# Nanobody variants against a RelE family toxin

The target is a RelE family toxin from Chitinophagaceae.

Target sequence: MSYQVVFQSEAVIDTQTAFEWYEQQRSGLGYELIEEIEEALERLSRHPQHYSAPNQKYRKLRIKRFPYLIIFEIEDLKVIVIAVRRISQEPIH

Starting nanobody, numbered sequentially along the chain: QVQLVESGGALVQPGGSLRLSCAASGFTSTRLVLRWYRQAPGKEREWVAGMLLISGTTSYEDSVKGRFTISRDDARNTVYLQMNSLKPEDTAVYYCNVRGRRGYWGQGTQVTVSS

Backbone model:
């Protein structure tokens, strides 16, 4: 079973902002970030319930190589990406 | 499976215009970037332009900036490459690609700029 991934407008802005920031650091680095996000979305599309929802809030998935979390919820056969947020230097629980 | 079909390549004179199409079949919701590449005979495939699909943000290689424009038609799952002020060095087979570890390549479409 495969879930359809849908981005909310805030998550679109988050992703675009992160992409542009990494492109300013080094040409092509923003595309590397997007590749890691796409790989994470593939995992979410297959097994989104693998990622727990502490306190019945949104679920979180850390992407590889970059200090970012995908924040999402599950609705029927959809994974709704709510935000793409930078991990703080202090632990977030 | 994602299948990409490029079309619109033709023989055109220098200074001419051409619009290429990249139609996705079986497109999945996990793909966020579409890029255009080109390959001239005897050369490596090179990046030309890209679009972040979730926002429409575009970027271009310096030699085509101002001459080429990416656009999209969400209803048709199609991305276009508008090429203006074409030059002989734009002669190549053009490919569209949905970036990811699986590497989705189209068949390519030939653009020839010659008098």
């Amino acid at each position: 079973m495969s879930y359809q991934v849908v981005f909310q407008s805030e998550a679109v802005i988050d992703t675009q902002t992160a992409f542009e920031w990494y492109e300013q650091q080094r040409s092509g680095l923003g595309y590397e970030l997007i590749e890691e996000i796409e790989e994470a979305l593939e995992r979410l599309s297959r097994h989104p319930q693998h990622y727990s929802a502490p306190n019945q809030k949104y679920r979180k998935l850390r992407i590889k190589r970059f200090p970012y979390l995908i924040i999402f919820e599950i609705e029927d056969l959809k994974v709704i990406v709510i935000a793409v947020r930078r991990i703080s230097q202090e632990p977030i629980h | 499976q994602v299948q990409l079909v490029e079309s619109g390549g033709a023989l055109v004179q220098p200074g001419g215009s051409l619009r290429l199409s990249c139609a996705a079949s079986g497109f999945t919701s996990t793909r966020l970037v579409l890029r255009w590449y080109r390959q001239a005979p005897g050369k490596e495939r090179e990046w030309v332009a890209g679009m972040l699909l979730i926002s429409g943000t575009t970027s271009y290689e310096d030699s085509v900036k101002g001459r080429f424009t990416i656009s999209r038609d969400d209803a048709r799952n199609t991305v276009y490459l508008q090429m203006n002020s074409l030059k002989p060095e734009d002669t190549a087979v053009y490919y569209c690609n949905v970036r990811g570890r699986r590497g989705y390549w189209g068949q390519g479409t030939q653009v020839t700029v010659s008098s």

All structures and binding effects are predictions from modelled interfaces, not measurements.

## 1. R101→S + R102→N

Neither of these CDR3 arginines makes steady contact with the target. Predicted affinity increases, and the variant becomes the incumbent. The smaller, neutral replacements also lack steady contacts, so the interface offers no direct explanation.

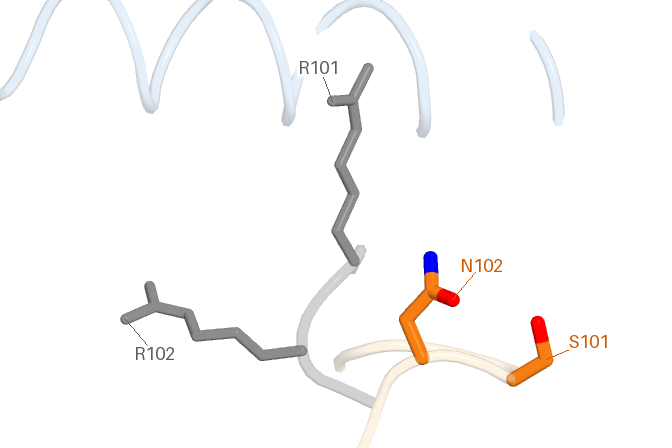
R101→S + R102→N with the old binder superposed on the new pose, old side chains in gray and new in orange; target residues, otherwise blue, are too distant to appear. Throughout, dashed lines are the polar contacts of just the one model drawn; some don't hold up in repeat predictions, and the text doesn't count them.

## 2. T30→H + L32→Y

In CDR1, T30 rests against target L41 and E42 and hydrogen-bonds to E42. L32 sits among target F7, I34, I37, E38 and L41, its backbone bonding to E38. The variant is expected to be a much weaker binder and is discarded. No reliable pose emerges, perhaps because one or both rings crowd this largely hydrophobic patch.

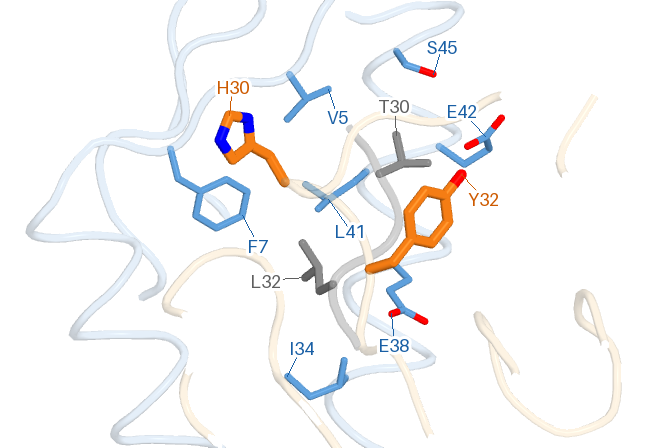
T30→H + L32→Y with target F7, I34, E38, L41 and E42.

## 3. R31→K + T57→Y

R31 in CDR1 forms salt bridges with target E38, E39 and E42, while T57 in CDR2 hydrogen-bonds to target Q16 and touches F19. Predicted affinity is essentially unchanged, and the incumbent stays. K31 bridges only to E42, and Y57 lies against Q16, F19 and E20 without the hydrogen bond. Binder S55 gains a bond to Q16 as binder L52 leaves F19, so gains and losses may cancel.

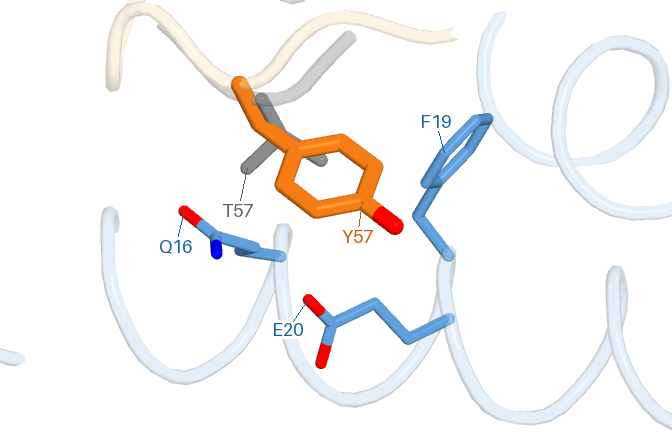
T57→Y with target Q16, F19 and E20.

## 4. S29→Y + V33→P

In CDR1, S29 hydrogen-bonds to the backbone of target V5. V33 contacts target Y31 and I34, and its backbone bonds to E38. The pair is predicted to diminish binding sharply and is rejected. The model cannot place the variant with confidence. Proline has no amide hydrogen to donate, and tyrosine may be too long to replace serine's bond to the strand.

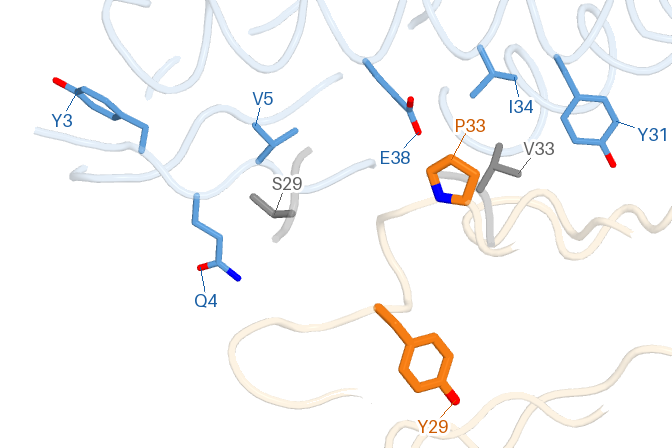
S29→Y + V33→P, superposed on the incumbent's pose, with target V5, Y31, I34 and E38.

## 5. V33→F + L52→V

V33 lies against target Y31 and I34, and L52 in CDR2 against target Q16, F19 and I34. Predicted affinity decreases steeply, leaving the incumbent in place. With no dependable pose, the cause is uncertain: phenylalanine may not fit, and valine may fall short of the target's helices.

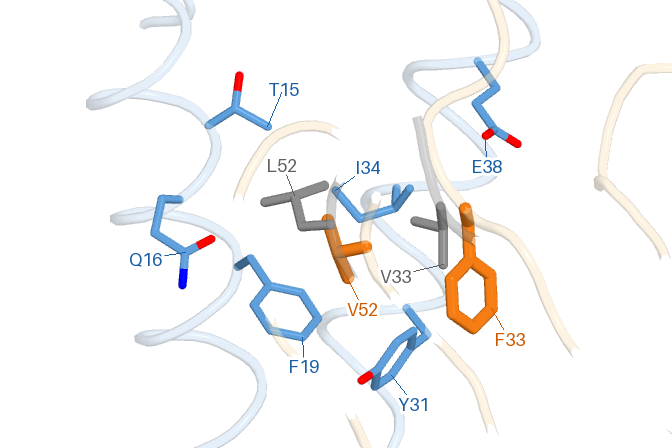
V33→F + L52→V with target Q16, F19, Y31 and I34.

## 6. L32→I + L52→V

L32 occupies the patch around target F7, I37 and L41, while L52 spans target Q16, F19 and I34. These conservative mutations are expected to reduce affinity and are not kept. I32 retains its backbone bond but loses I37 and L41, and V52 reaches only F19. Both β-branched replacements appear to cover less surface than leucine. Since V52 permits a pose here, F33 is the likelier cause of the lost pose in variant 5.

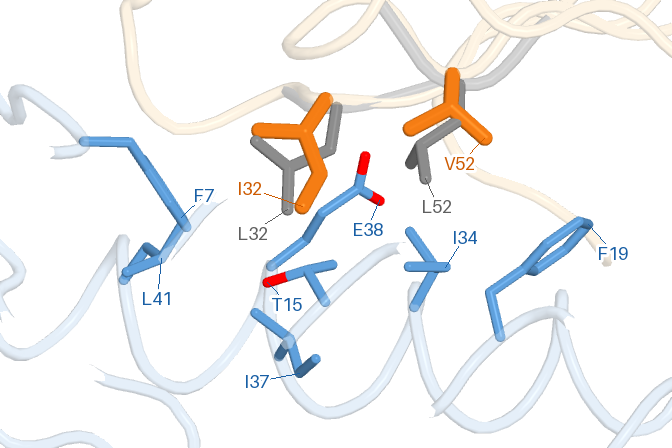
L32→I + L52→V with target F7, F19, I34, I37 and L41.

## 7. S55→G + R99→G

S55 in CDR2 touches target Q16, whereas R99 in CDR3 has no steady partner. The variant is expected to be a stronger binder and becomes the incumbent. G55 hydrogen-bonds to Q16 through its backbone, and G99 grazes target E38. Glycine may let the CDR2 turn settle closer, although this pair does not separate the two effects.

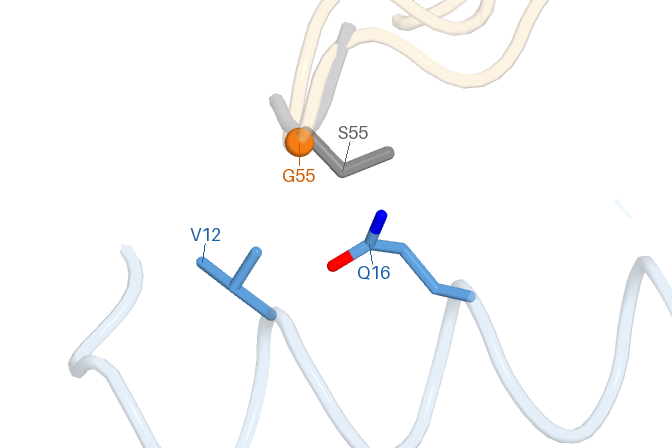
S55→G with target V12 and Q16.

## 8. G55→S + T57→S + S101→R

The G55 backbone and T57 both bond to target Q16, T57 also touches target F19, and S101 has no stable contact. Predicted affinity decreases, so the incumbent stands. Both new serines bond to Q16, but S57 misses F19 and R101 finds no partner. Losing the glycine turn or the aromatic contact could be responsible.

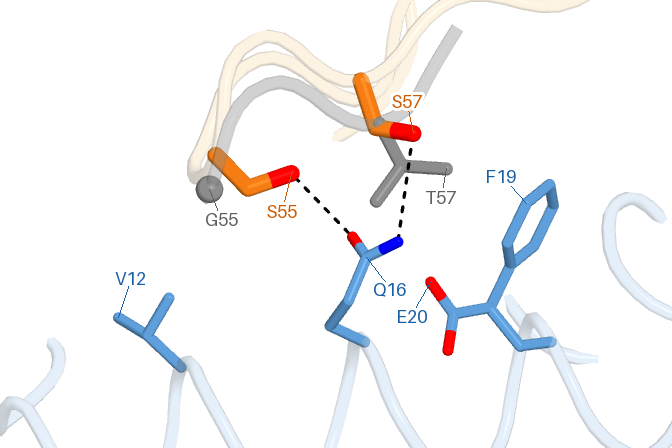
G55→S + T57→S with target Q16, F19 and E20.

## 9. S29→H + R35→F + G50→N

S29 bonds to the target V5 backbone, R35 in CDR1 pairs with target E35, and G50 in CDR2 brushes target Y31. The combination is expected to reduce affinity greatly and is dropped. H29 only skims V5 and L41, F35 has no steady contact, and N50 adds nothing. Binder L52 and T57 also lose Q16, suggesting that the loss of polar anchors disturbs the wider interface.

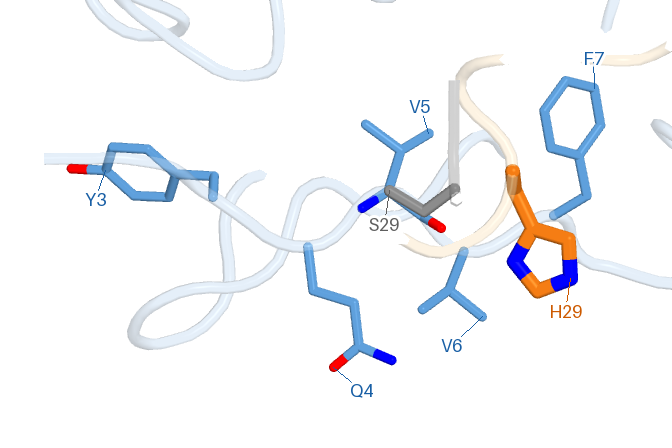
S29→H with target Q4, V5 and F7.

## 10. T30→A + G50→D + L52→A

T30 bonds to target E42, G50 lies near target Y31, and L52 covers target Q16, F19 and I34. A far weaker binder is predicted, and the incumbent remains. The pose is unresolved. The alanines remove a hydroxyl and hydrophobic bulk, while aspartate brings negative charge toward an acidic surface, and any of these could contribute.

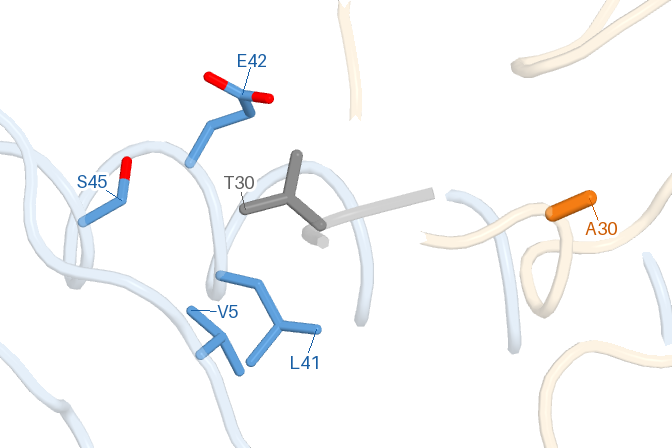
T30→A, superposed on the incumbent's pose, with target V5, L41 and E42.

## 11. T30→F + L52→W

T30 sits against target L41 and E42, and L52 against target Q16, F19 and I34. Predicted affinity falls sharply, and the variant is set aside. No trustworthy pose results. Phenylalanine cannot make threonine's hydrogen bond, and either aromatic may exceed the space available.

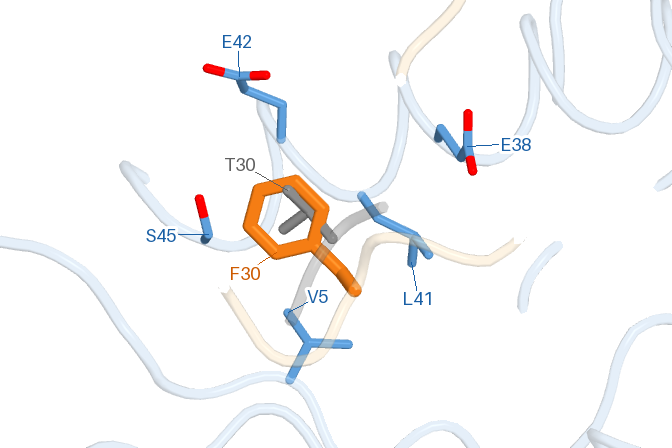
T30→F with target E38, L41 and E42.

## 12. T30→S + R31→T + L52→F

T30 and R31 both engage target E42, by a hydrogen bond and a salt bridge respectively, and L52 contacts target Q16, F19 and I34. The mutations are predicted to diminish binding greatly and are not retained. S30 bonds to the target L41 backbone instead, and T31 merely grazes E38. F52 keeps leucine's partners, but binder I54 loses target T15 and G55 loses its Q16 bond. Losing the polar links to E42 while shifting CDR2 may account for the drop.

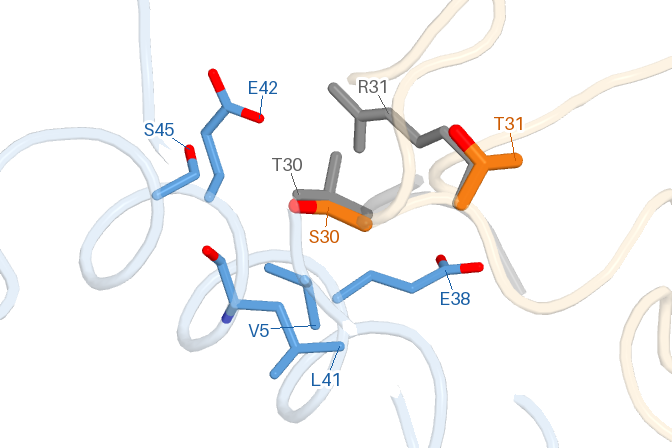
T30→S + R31→T with target E38, L41 and E42.

## 13. T30→K + L32→N + G55→H

T30 bonds to target E42, L32 nestles against target F7, I34, E38 and L41, and the G55 backbone bonds to target Q16. The variant is expected to bind far more weakly, so the incumbent holds. Its placement is uncertain. Polar asparagine is a poor match for the hydrophobic patch, though either larger side chain may also interfere.

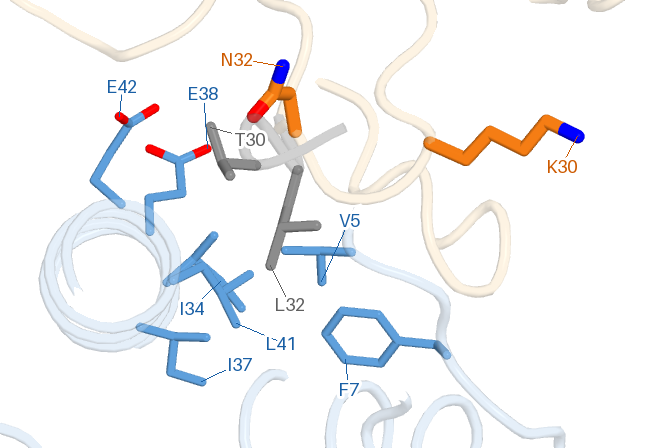
T30→K + L32→N, superposed on the incumbent's pose, with target F7, I34, L41 and E42.

## 14. S29→L + T30→N + T57→Q

S29, T30 and T57 hydrogen-bond to the target's V5 backbone, E42 and Q16, respectively. Predicted affinity decreases substantially, and none of the mutations is kept. N30 preserves the E42 bond, but L29 hardly reaches V5 and Q57 only touches F19. Variant 3 tolerated losing the bond at 57, which casts more suspicion on position 29.

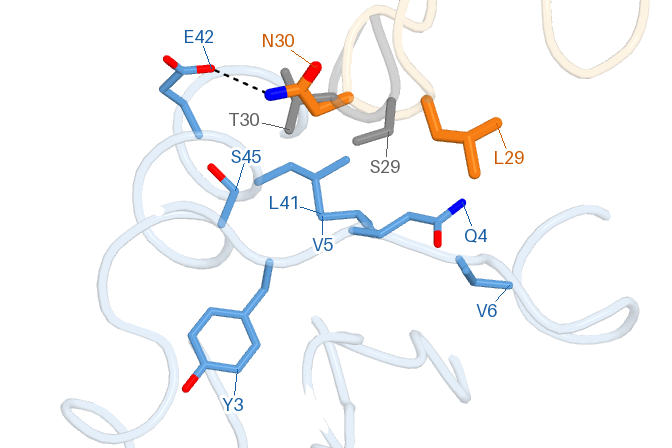
S29→L + T30→N with target V5, L41 and E42.

## 15. T57→S + S101→R

T57 bonds to target Q16 and touches F19, while S101 lacks a steady partner. Expected affinity stays about level, and the incumbent is retained. S57 keeps both contacts and adds a bond to target E20, binder G55 loses its Q16 bond, and R101 remains unengaged. Variant 8 differs only by G55→S and fared worse, which supports glycine at 55.

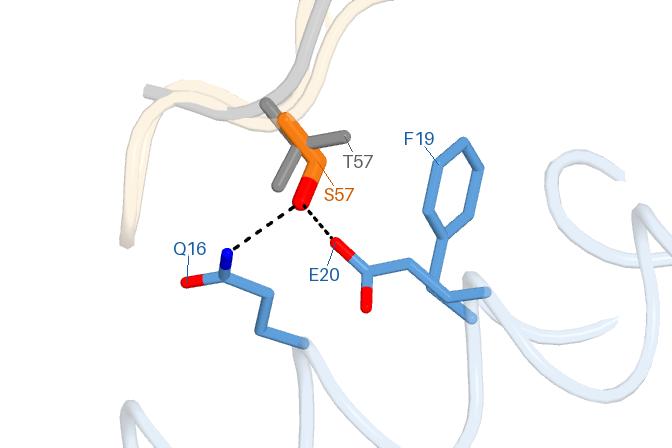
T57→S with target Q16, F19 and E20.

## 16. R31→I + V33→A + T57→S

R31 pairs with target E42, V33 contacts target Y31 and I34, and T57 engages target Q16 and F19. The set is expected to enhance affinity and becomes the incumbent. I31 gives up the salt bridge, A33 keeps Y31 and the backbone bond to E38, and S57 again adds E20. Binder R35 switches from target E35 to E38, and framework W47 meets target S27 and G28. The smaller alanine may allow the nanobody to reseat, but no mutation is tested alone.

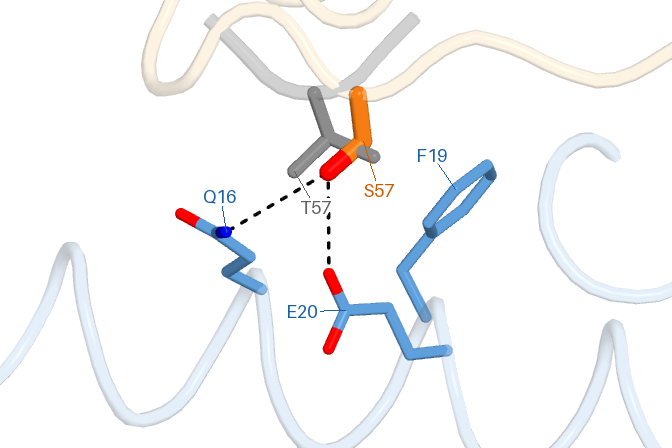
T57→S with target Q16, F19 and E20.

## What the target favors

Variant 16 is the best overall, with a confident modelled interface and much higher predicted affinity than the start. It carries R31→I + V33→A + S55→G + T57→S + R99→G + R101→S + R102→N.

Final sequence: QVQLVESGGALVQPGGSLRLSCAASGFTSTILALRWYRQAPGKEREWVAGMLLIGGSTSYEDSVKGRFTISRDDARNTVYLQMNSLKPEDTAVYYCNVGGSNGYWGQGTQVTVSS

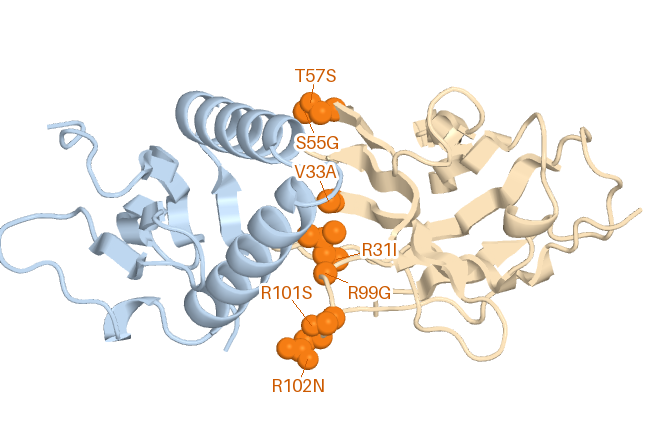
The final complex, with the target pale blue, the binder pale orange and side chains that differ from the start as orange spheres.

In CDR1, the predictions favor serine at 29 for the target's V5 backbone, threonine at 30 for L41 and E42, and leucine at 32 for the patch around F7, I37 and L41. Position 33 suits a small residue, with the backbones of 32 and 33 bonding to target E38. Binder R35 supplies a salt bridge to that same glutamate.

In CDR2, they favor leucine at 52 against target Q16, F19 and I34, glycine at 55, and a small hydroxyl side chain at 57 near Q16 and E20, although tyrosine appears tolerated there. In the final model, binder positions 50, 51 and 59 bond to target Y31, the framework engages the target's S27 loop, and binder S101 reaches target E35.

The predictions disfavor large rings at 29, 30, 32 and 33, proline at 33, and shortening or enlarging L52, though all this evidence comes from combined mutations. Despite the target's acidic face, positive charge alone is not rewarded: the best design does without the arginines at 31, 99, 101 and 102.